# Editing a minibinder against a DUF922 protein

The target is a DUF922 domain-containing protein from Planktosalinus, and the sequence shown may be one domain of it. Its binding site combines a β-strand with nearby helices and loops. The 66-residue starting minibinder pairs its fourth strand with that target strand.

Target sequence: MKLVAFLVLFLFQAEDPMVISWNEHQQLSWEDFQGKPDTRSSFAALTHSGIAFNYGVTIENEIIHLTTKVDAYFYPEMSWAKPDKINDHILKHEQAHFDITEIHARKLRKAFAEYTVTKKYKNELPAIFTKLNRERQQMQDRFDKETNHSMNIEKERDWQKYIEEELKKLEKWNIDS

Starting binder: MSKIKEITIKEMPDGSVIIRLREKEETKIDENGKKTTTYFAQMTSVDPRLISEAVKEFLERLRRRR

A model of the two together, with the target as the first chain:
Amino acid sequence: MKLVAFLVLFLFQAEDPMVISWNEHQQLSWEDFQGKPDTRSSFAALTHSGIAFNYGVTIENEIIHLTTKVDAYFYPEMSWAKPDKINDHILKHEQAHFDITEIHARKLRKAFAEYTVTKKYKNELPAIFTKLNRERQQMQDRFDKETNHSMNIEKERDWQKYIEEELKKLEKWNIDS
Amino acid sequence: MSKIKEITIKEMPDGSVIIRLREKEETKIDENGKKTTTYFAQMTSVDPRLISEAVKEFLERLRRRR
Repeated sequence: MKLVAFLVLFLFQAEDPMVISWNEHQQLSWEDFQGKPDTRSSFAALTHSGIAFNYGVTIENEIIHLTTKVDAYFYPEMSWAKPDKINDHILKHEQAHFDITEIHARKLRKAFAEYTVTKKYKNELPAIFTKLNRERQQMQDRFDKETNHSMNIEKERDWQKYIEEELKKLEKWNIDS
Repeated sequence: MSKIKEITIKEMPDGSVIIRLREKEETKIDENGKKTTTYFAQMTSVDPRLISEAVKEFLERLRRRR
């Protein structure tokens, strides 16, 4: 309850939250985890990431023009780490959560590029976003379940390779490409 | 221009959380009758693992086994 209200208030109350854009040339460091650790949690760290989708539609005498922008963001002030519990292995696990968010940002950029805009865009664009975000959540859940939250070293290695391969398949839709 | 005055938070049937903000629509007609409508919106996803973990921790604190 308080954590949910804190997240919403923090993200959008008075000003835009601090964000880090996903970048293939710069990985997260523990200095990026600036949130207050939840001492009630058994986890050593928590990554908060998400996809931001901005769009504009201009209709001029029946001609419809669509502009989209999709960003994978990490939220430093809502992500935390317990200084006495973290290490390089755990940092790679948290980076992988952010990488999974980027995979789905790339899938969204592809889906929006393939979308033919219509007057029903107010329903169609959100539906595309929601579908891909559901897929993101499913992949995030599988990642933690199969790796047992980083504790299964072999599964962690397999997932890290899989995530790298998925990013490479979608290289065309990297925002910097 | 636009300030966020209202945020809509929606939990979807699949458990994902979608936040909608900064919706704006304008229509202008020039001196020749040419009509232009511009619509703008932002959507943001929230990682529900944070929400679910907070709920689990709350329930565990209520139990005597802690």

All structures and binding changes here are computed predictions, not experimental observations. Each mutant is made from and compared with the parent sequence, the best design so far. Edits are carried forward only where stated.

## 1. S45N

Problem: What does S45N do in the binder's fourth strand?

Solution: It is predicted to weaken binding. Ser45 hydrogen-bonds to the target's Ile51 backbone, Asn133 and Arg136, and packs against Phe129 and Asn133. The mutant has no reliable pose, but asparagine may be too large for a spot that suits a small hydroxyl.

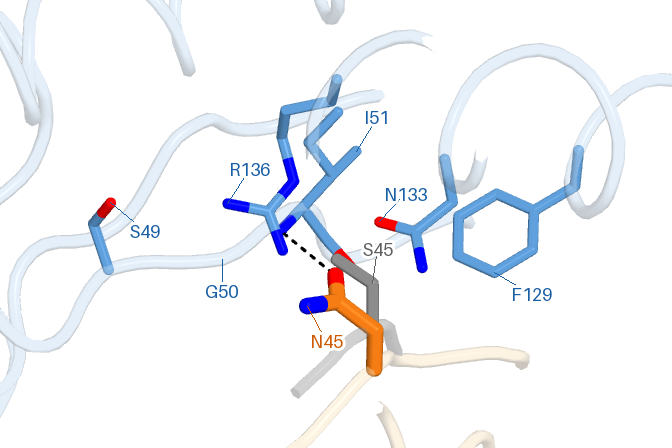
S45N near target Ile51, Phe129, Asn133 and Arg136, with the old side chain gray, the new one orange and target residues blue. The close-ups each come from a single predicted structure, whose polar contacts are dashed; some don't hold up in repeat predictions, and the text doesn't count them.

## 2. Y39G

Problem: How does Y39G, which removes a ring from the same strand, fare?

Solution: It is predicted to be tolerated. Packing against target Tyr55, Tyr121 and Lys122 disappears, but the backbone bond to Val57 survives. The pose shifts and binder Thr38 meets target Thr58, possibly compensating.

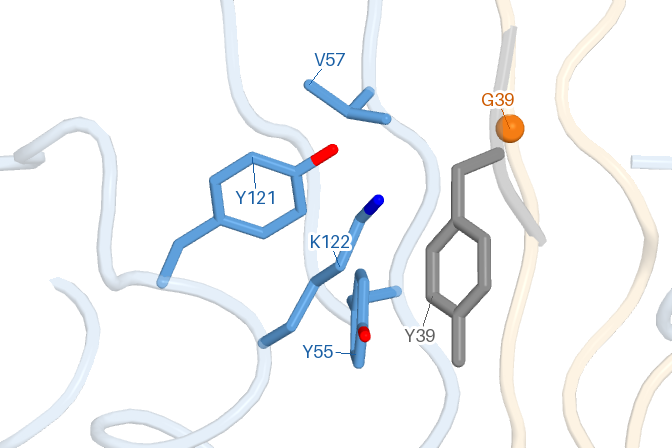
Y39G beside target Tyr55, Val57, Tyr121 and Lys122.

## 3. I18N

Problem: What follows from I18N, a polar replacement in the third strand?

Solution: The mutant ranks about level with the parent sequence. Ile18 rests against target Phe129 and Asn133. Asparagine is less suited to hydrophobic packing, but its pose is uncertain, so the result goes unexplained.

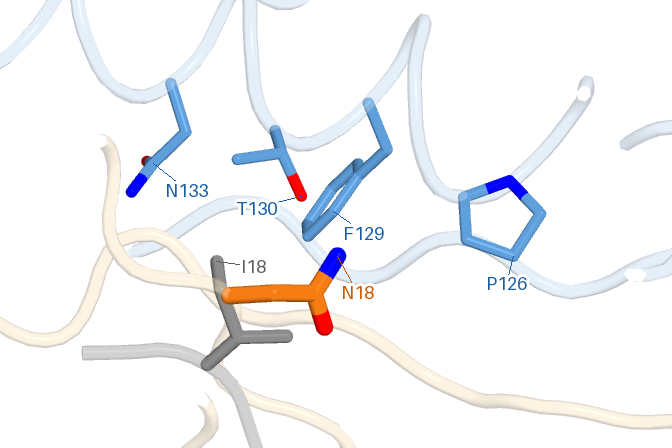
I18N overlaid on the parent pose, near target Phe129, Thr130 and Asn133.

## 4. E53P

Problem: How does the binder's helix respond to E53P?

Solution: Predicted binding is essentially unchanged. Neither residue touches the target consistently. Proline can disrupt helices, but here the pose shifts and binder Ile7 reaches target Val8 at no evident cost.

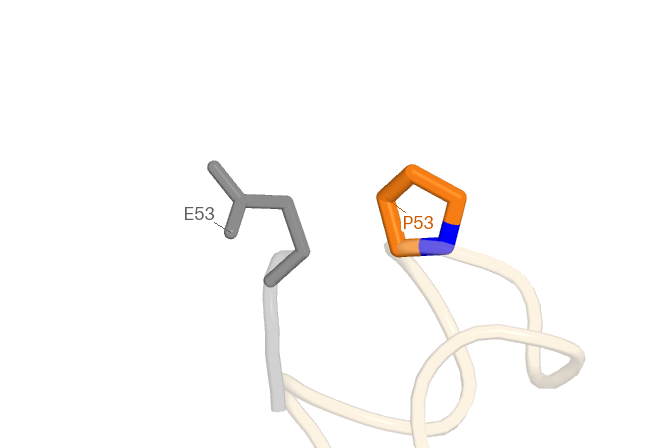
E53P with the old binder overlaid on the new pose and no target residue close enough to draw.

## 5. E57D

Problem: Does E57D, which shortens an acidic side chain in the helix, matter?

Solution: The edit is predicted to be neutral. Glu57 has no lasting target contact, so there is probably little to lose, although the mutant cannot be placed reliably.

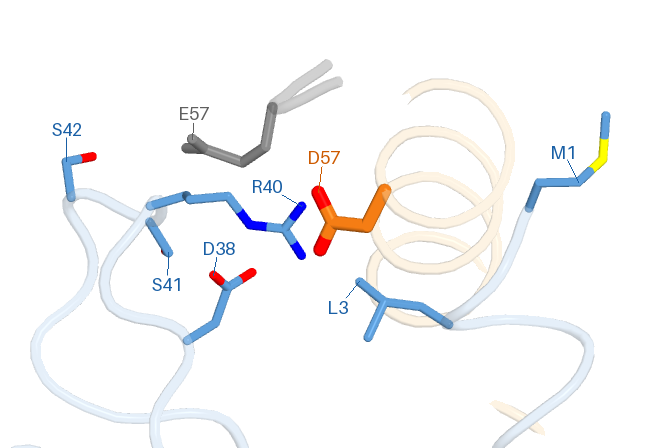
E57D overlaid on the parent pose, near target Met1, Leu3, Arg40 and Ser41.

## 6. R49S

Problem: What is the effect of R49S in the loop after the fourth strand?

Solution: Expected affinity stays about the same. In this parent sequence, Arg49 holds no steady target contact, which may make its charge dispensable. The mutant's pose is uncertain.

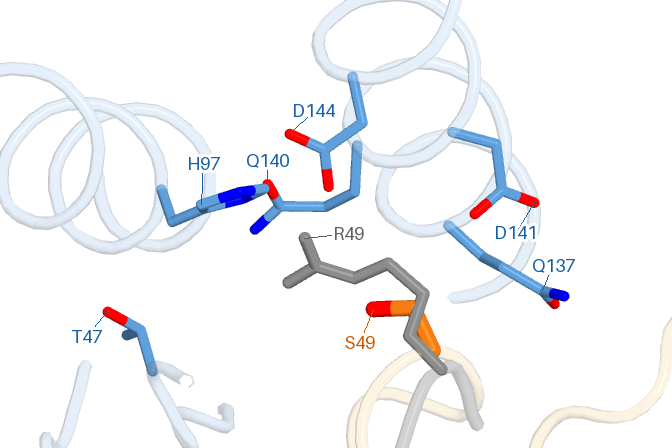
R49S near target His97, Gln140, Asp141 and Asp144.

## 7. P48G/L50I

Problem: What happens when that loop receives P48G/L50I?

Solution: The pair is predicted to improve binding, and this mutant becomes the parent sequence. Gly48 grazes target Gln137, where proline had no steady contact, while Ile50 loses leucine's faint touch on target His48.

The pose shifts. Binder Asp47 gains a backbone bond to target Ser49, binder Ser16 meets target Gln137, and binder Ile18 trades target Phe129 for Thr130. A more flexible loop may extend the strand pairing, but neither edit can be credited alone.

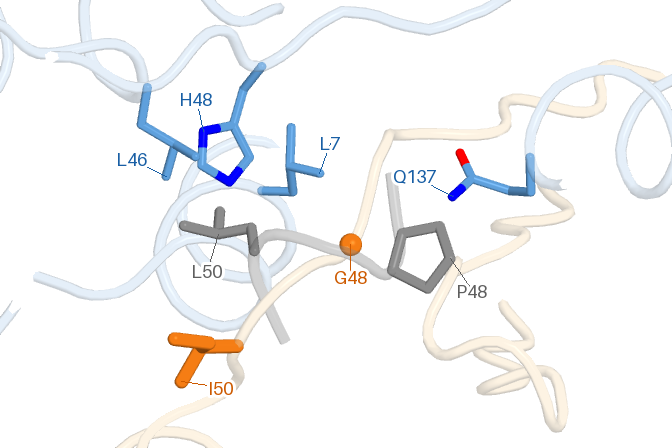
P48G/L50I near target Leu46, His48 and Gln137.

## 8. S45R

Problem: How does a long, charged side chain fare in the fourth strand, with S45R?

Solution: It is expected to reduce affinity. No dependable pose shows what becomes of serine's bonds to target Ile51, Asn133 and Arg136. As with asparagine, crowding is plausible, and target Arg136 may also repel the added charge.

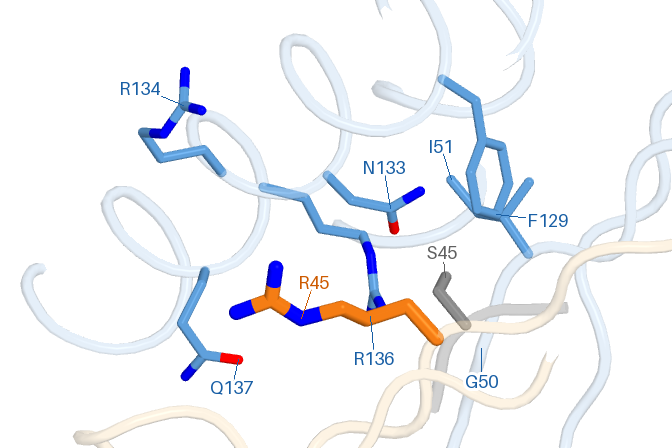
S45R among target Ile51, Phe129, Asn133 and Arg136.

## 9. Y39R

Problem: What does Y39R do earlier in that strand?

Solution: It is predicted to impair binding, and the pose is unreliable. Tyr39 lies against target Tyr55, Tyr121 and Lys122. Since glycine was tolerated in the earlier parent, positive charge near Lys122 is a likelier cause than loss of the ring.

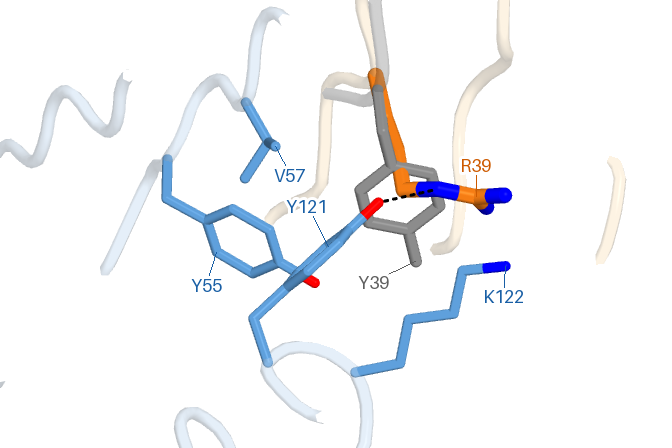
Y39R beside target Tyr55, Tyr121 and Lys122.

## 10. A41L

Problem: What comes of A41L, which enlarges a side chain midway along the fourth strand?

Solution: It is predicted to strengthen binding greatly and is carried forward. Like alanine, leucine pairs with the backbone of target Tyr55 and packs against that residue, presumably covering more of its ring. Elsewhere, binder Asp47 gains a hydrogen bond to target Gln140, while binder Ser45 stops packing on target Asn133 and binder Arg49 leaves target His97.

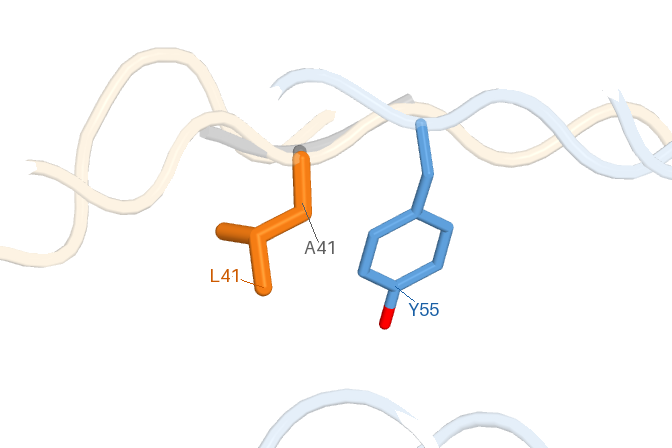
A41L against target Tyr55.

## 11. M12F/Y39F

Problem: How does M12F/Y39F, placing phenylalanines in the second and fourth strands, compare?

Solution: It ranks far worse. Phe12 only brushes target Thr130, as methionine did, and Phe39 keeps tyrosine's contacts with target Tyr55, Val57, Tyr121 and Lys122. Binder Asp47 loses target Gln140, while binder Ile18 and Arg49 gain target Asn133 and His97, respectively. These changes do not explain so large a drop, and neither edit can be singled out.

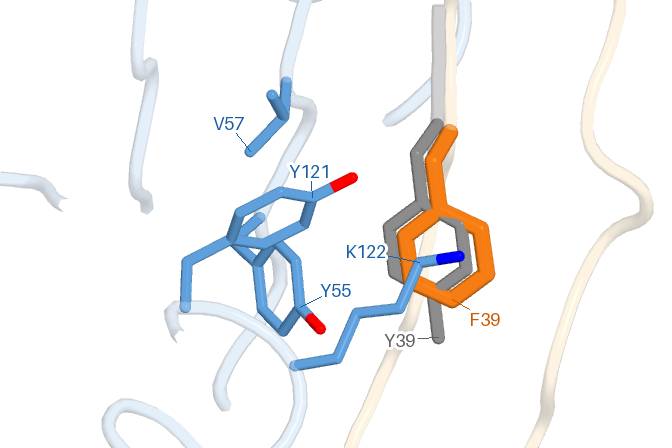
Y39F beside target Tyr55, Val57, Tyr121 and Lys122.

## 12. M43F

Problem: What is the result of M43F in the fourth strand?

Solution: The edit is predicted to be severely damaging. Met43 pairs with the backbone of target Phe53 and nestles among Phe53, Pro126 and Phe129. A rigid ring may not fit where flexible methionine does, though no trustworthy pose confirms this.

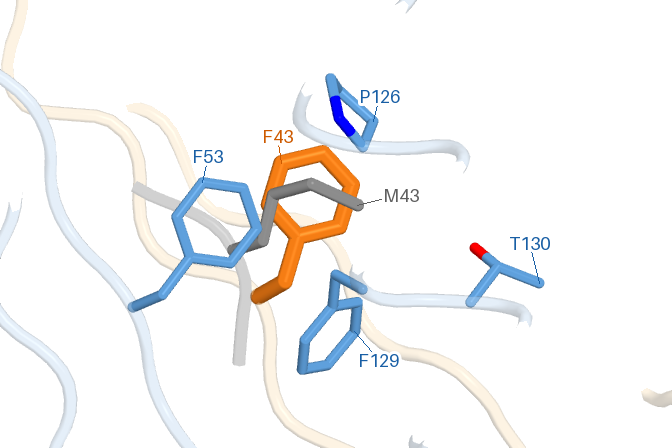
M43F among target Phe53, Pro126 and Phe129.

## 13. G48Y

Problem: What does G48Y do to the binder's loop?

Solution: Predicted affinity falls sharply. Gly48 now has a backbone hydrogen bond to target Gln137, whereas tyrosine makes no steady contact. Binder Val46 also loses target Tyr75, and binder Asp47 loses bonds to target His48 and Ser49, despite a new bond from binder Ser16 to target Asn133. The loop may need a shape that glycine adopts more easily.

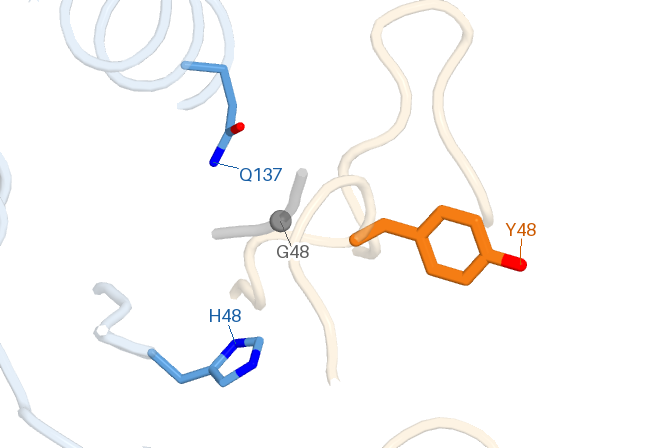
G48Y near target His48 and Gln137.

## 14. V46I

Problem: How does V46I fare at the end of the fourth strand?

Solution: It is predicted to be advantageous and joins the parent sequence. Valine packs against target Tyr75, and isoleucine reaches target His48 as well. The extra carbon probably fills space between the rings while keeping a β-branched shape suited to strands. Binder Asp47 exchanges its hydrogen bond with target Gln140 for one with His48.

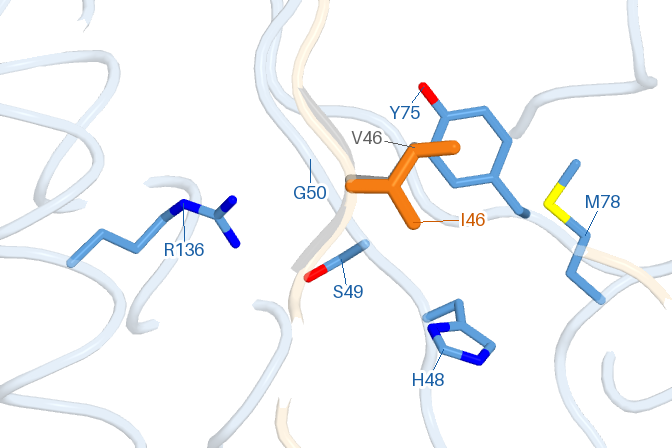
V46I near target His48, Tyr75 and Met78.

## 15. A54F

Problem: What happens when A54F adds a ring to the helix?

Solution: Binding is predicted to weaken greatly. Ala54 sits against target Met78, whereas phenylalanine meets target Leu11 in a shifted pose. Binder Ile7 and Phe58 find target Leu9 and Leu7, but binder Ile46 loses target His48 and Tyr75, and binder Arg22 loses its salt bridge to target Asp16. The ring seems too bulky for the original fit.

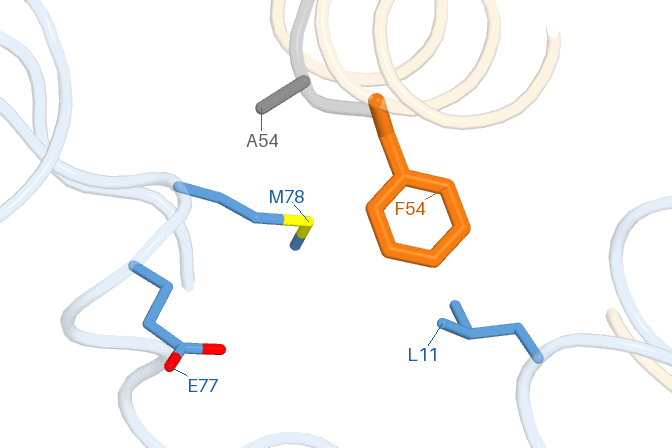
A54F near target Leu11, Glu77 and Met78.

## 16. R63E

Problem: Does the charge reversal R63E, late in the helix, change anything?

Solution: The mutant ranks worse. Neither residue contacts the target steadily, so the cause is unclear. Contacts rearrange elsewhere, including lost packing of binder Ile18 on target Phe129 and binder Met43 on target Phe53, which suggests an indirect effect.

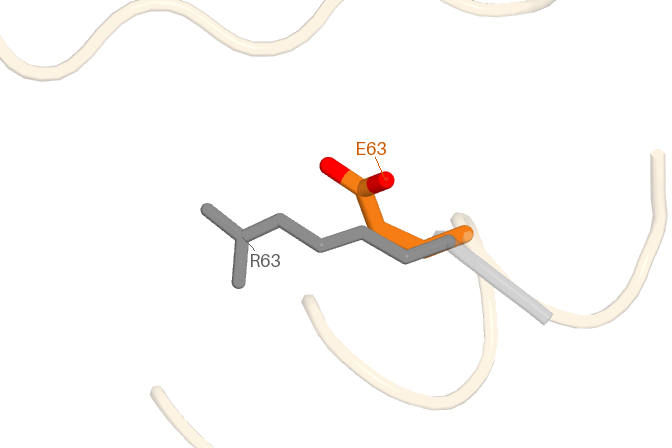
R63E, with no target residue close enough to draw.

## 17. R22L/R49K

Problem: What follows from R22L/R49K, in the third strand and the loop?

Solution: Together they are expected to reduce affinity sharply. Arg22 packs on target Gln13 and forms a salt bridge with Asp16, and leucine does neither. Arg49 by now hydrogen-bonds to target His97 and forms a salt bridge with Asp144, while lysine merely grazes Asp141. A new bridge from binder Arg65 to target Asp16 apparently cannot compensate. Either edit, or both, could be responsible.

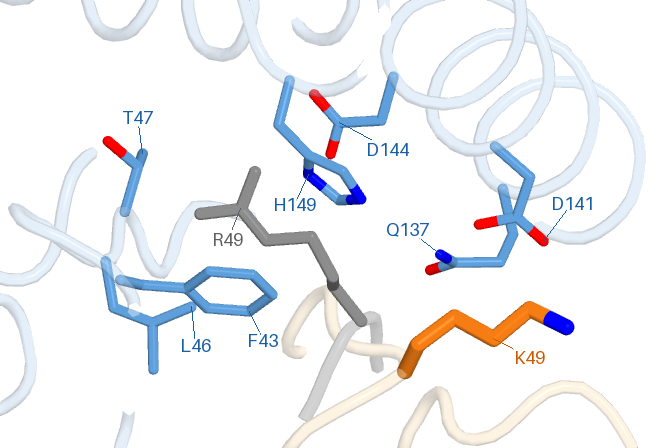
R49K near target Gln137, Asp141 and Asp144.

## 18. D47L

Problem: How does D47L, a hydrophobic edit at the start of the loop, fare?

Solution: It is predicted to impair binding severely. Asp47 hydrogen-bonds to target His48 and the Ser49 backbone. Leucine retains only the backbone pairing with Ser49 and packs against target Arg136, Gln137 and Gln140, while binder Gly48 loses its bond to Gln137. Packing seems a poor substitute for this polar network.

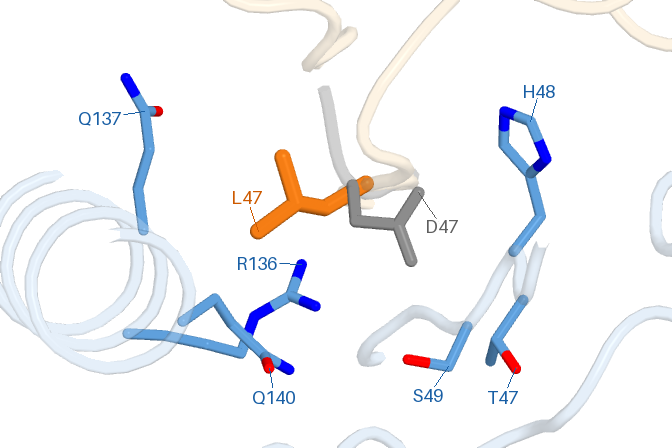
D47L near target His48, Ser49, Arg136, Gln137 and Gln140.

## The resulting design

The best design carries A41L/V46I/P48G/L50I. It ranks far better than the start and has a confidently predicted interface.

Final binder: MSKIKEITIKEMPDGSVIIRLREKEETKIDENGKKTTTYFLQMTSIDGRIISEAVKEFLERLRRRR

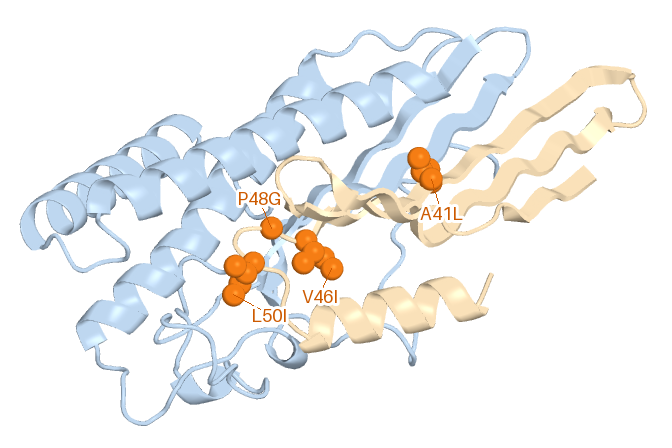
The final complex, with the target pale blue, the binder pale orange and side chains that differ from the start as orange spheres.

## What this target wants

The predictions favor a binder strand paired with the target backbone from Ser49 to Ile59. Along it, they favor leucine at binder position 41 against target Tyr55, flexible methionine at 43 among target Phe53, Pro126 and Phe129, small polar serine at 45, and isoleucine at 46 against target His48 and Tyr75.

Beyond the strand, they favor aspartate at binder position 47 for hydrogen bonding, glycine at 48, and small alanine at 54 against target Met78. Binder Arg22 and Arg49 appear worth keeping for target Asp16 and Asp144, although their joint loss does not separate their roles and Arg49 was replaceable in the starting design.

The computed results argue against rings at binder positions 43, 48 and 54, larger side chains at 45, leucine at 47, arginine at 39, glutamate at 63, and the M12F/Y39F combination.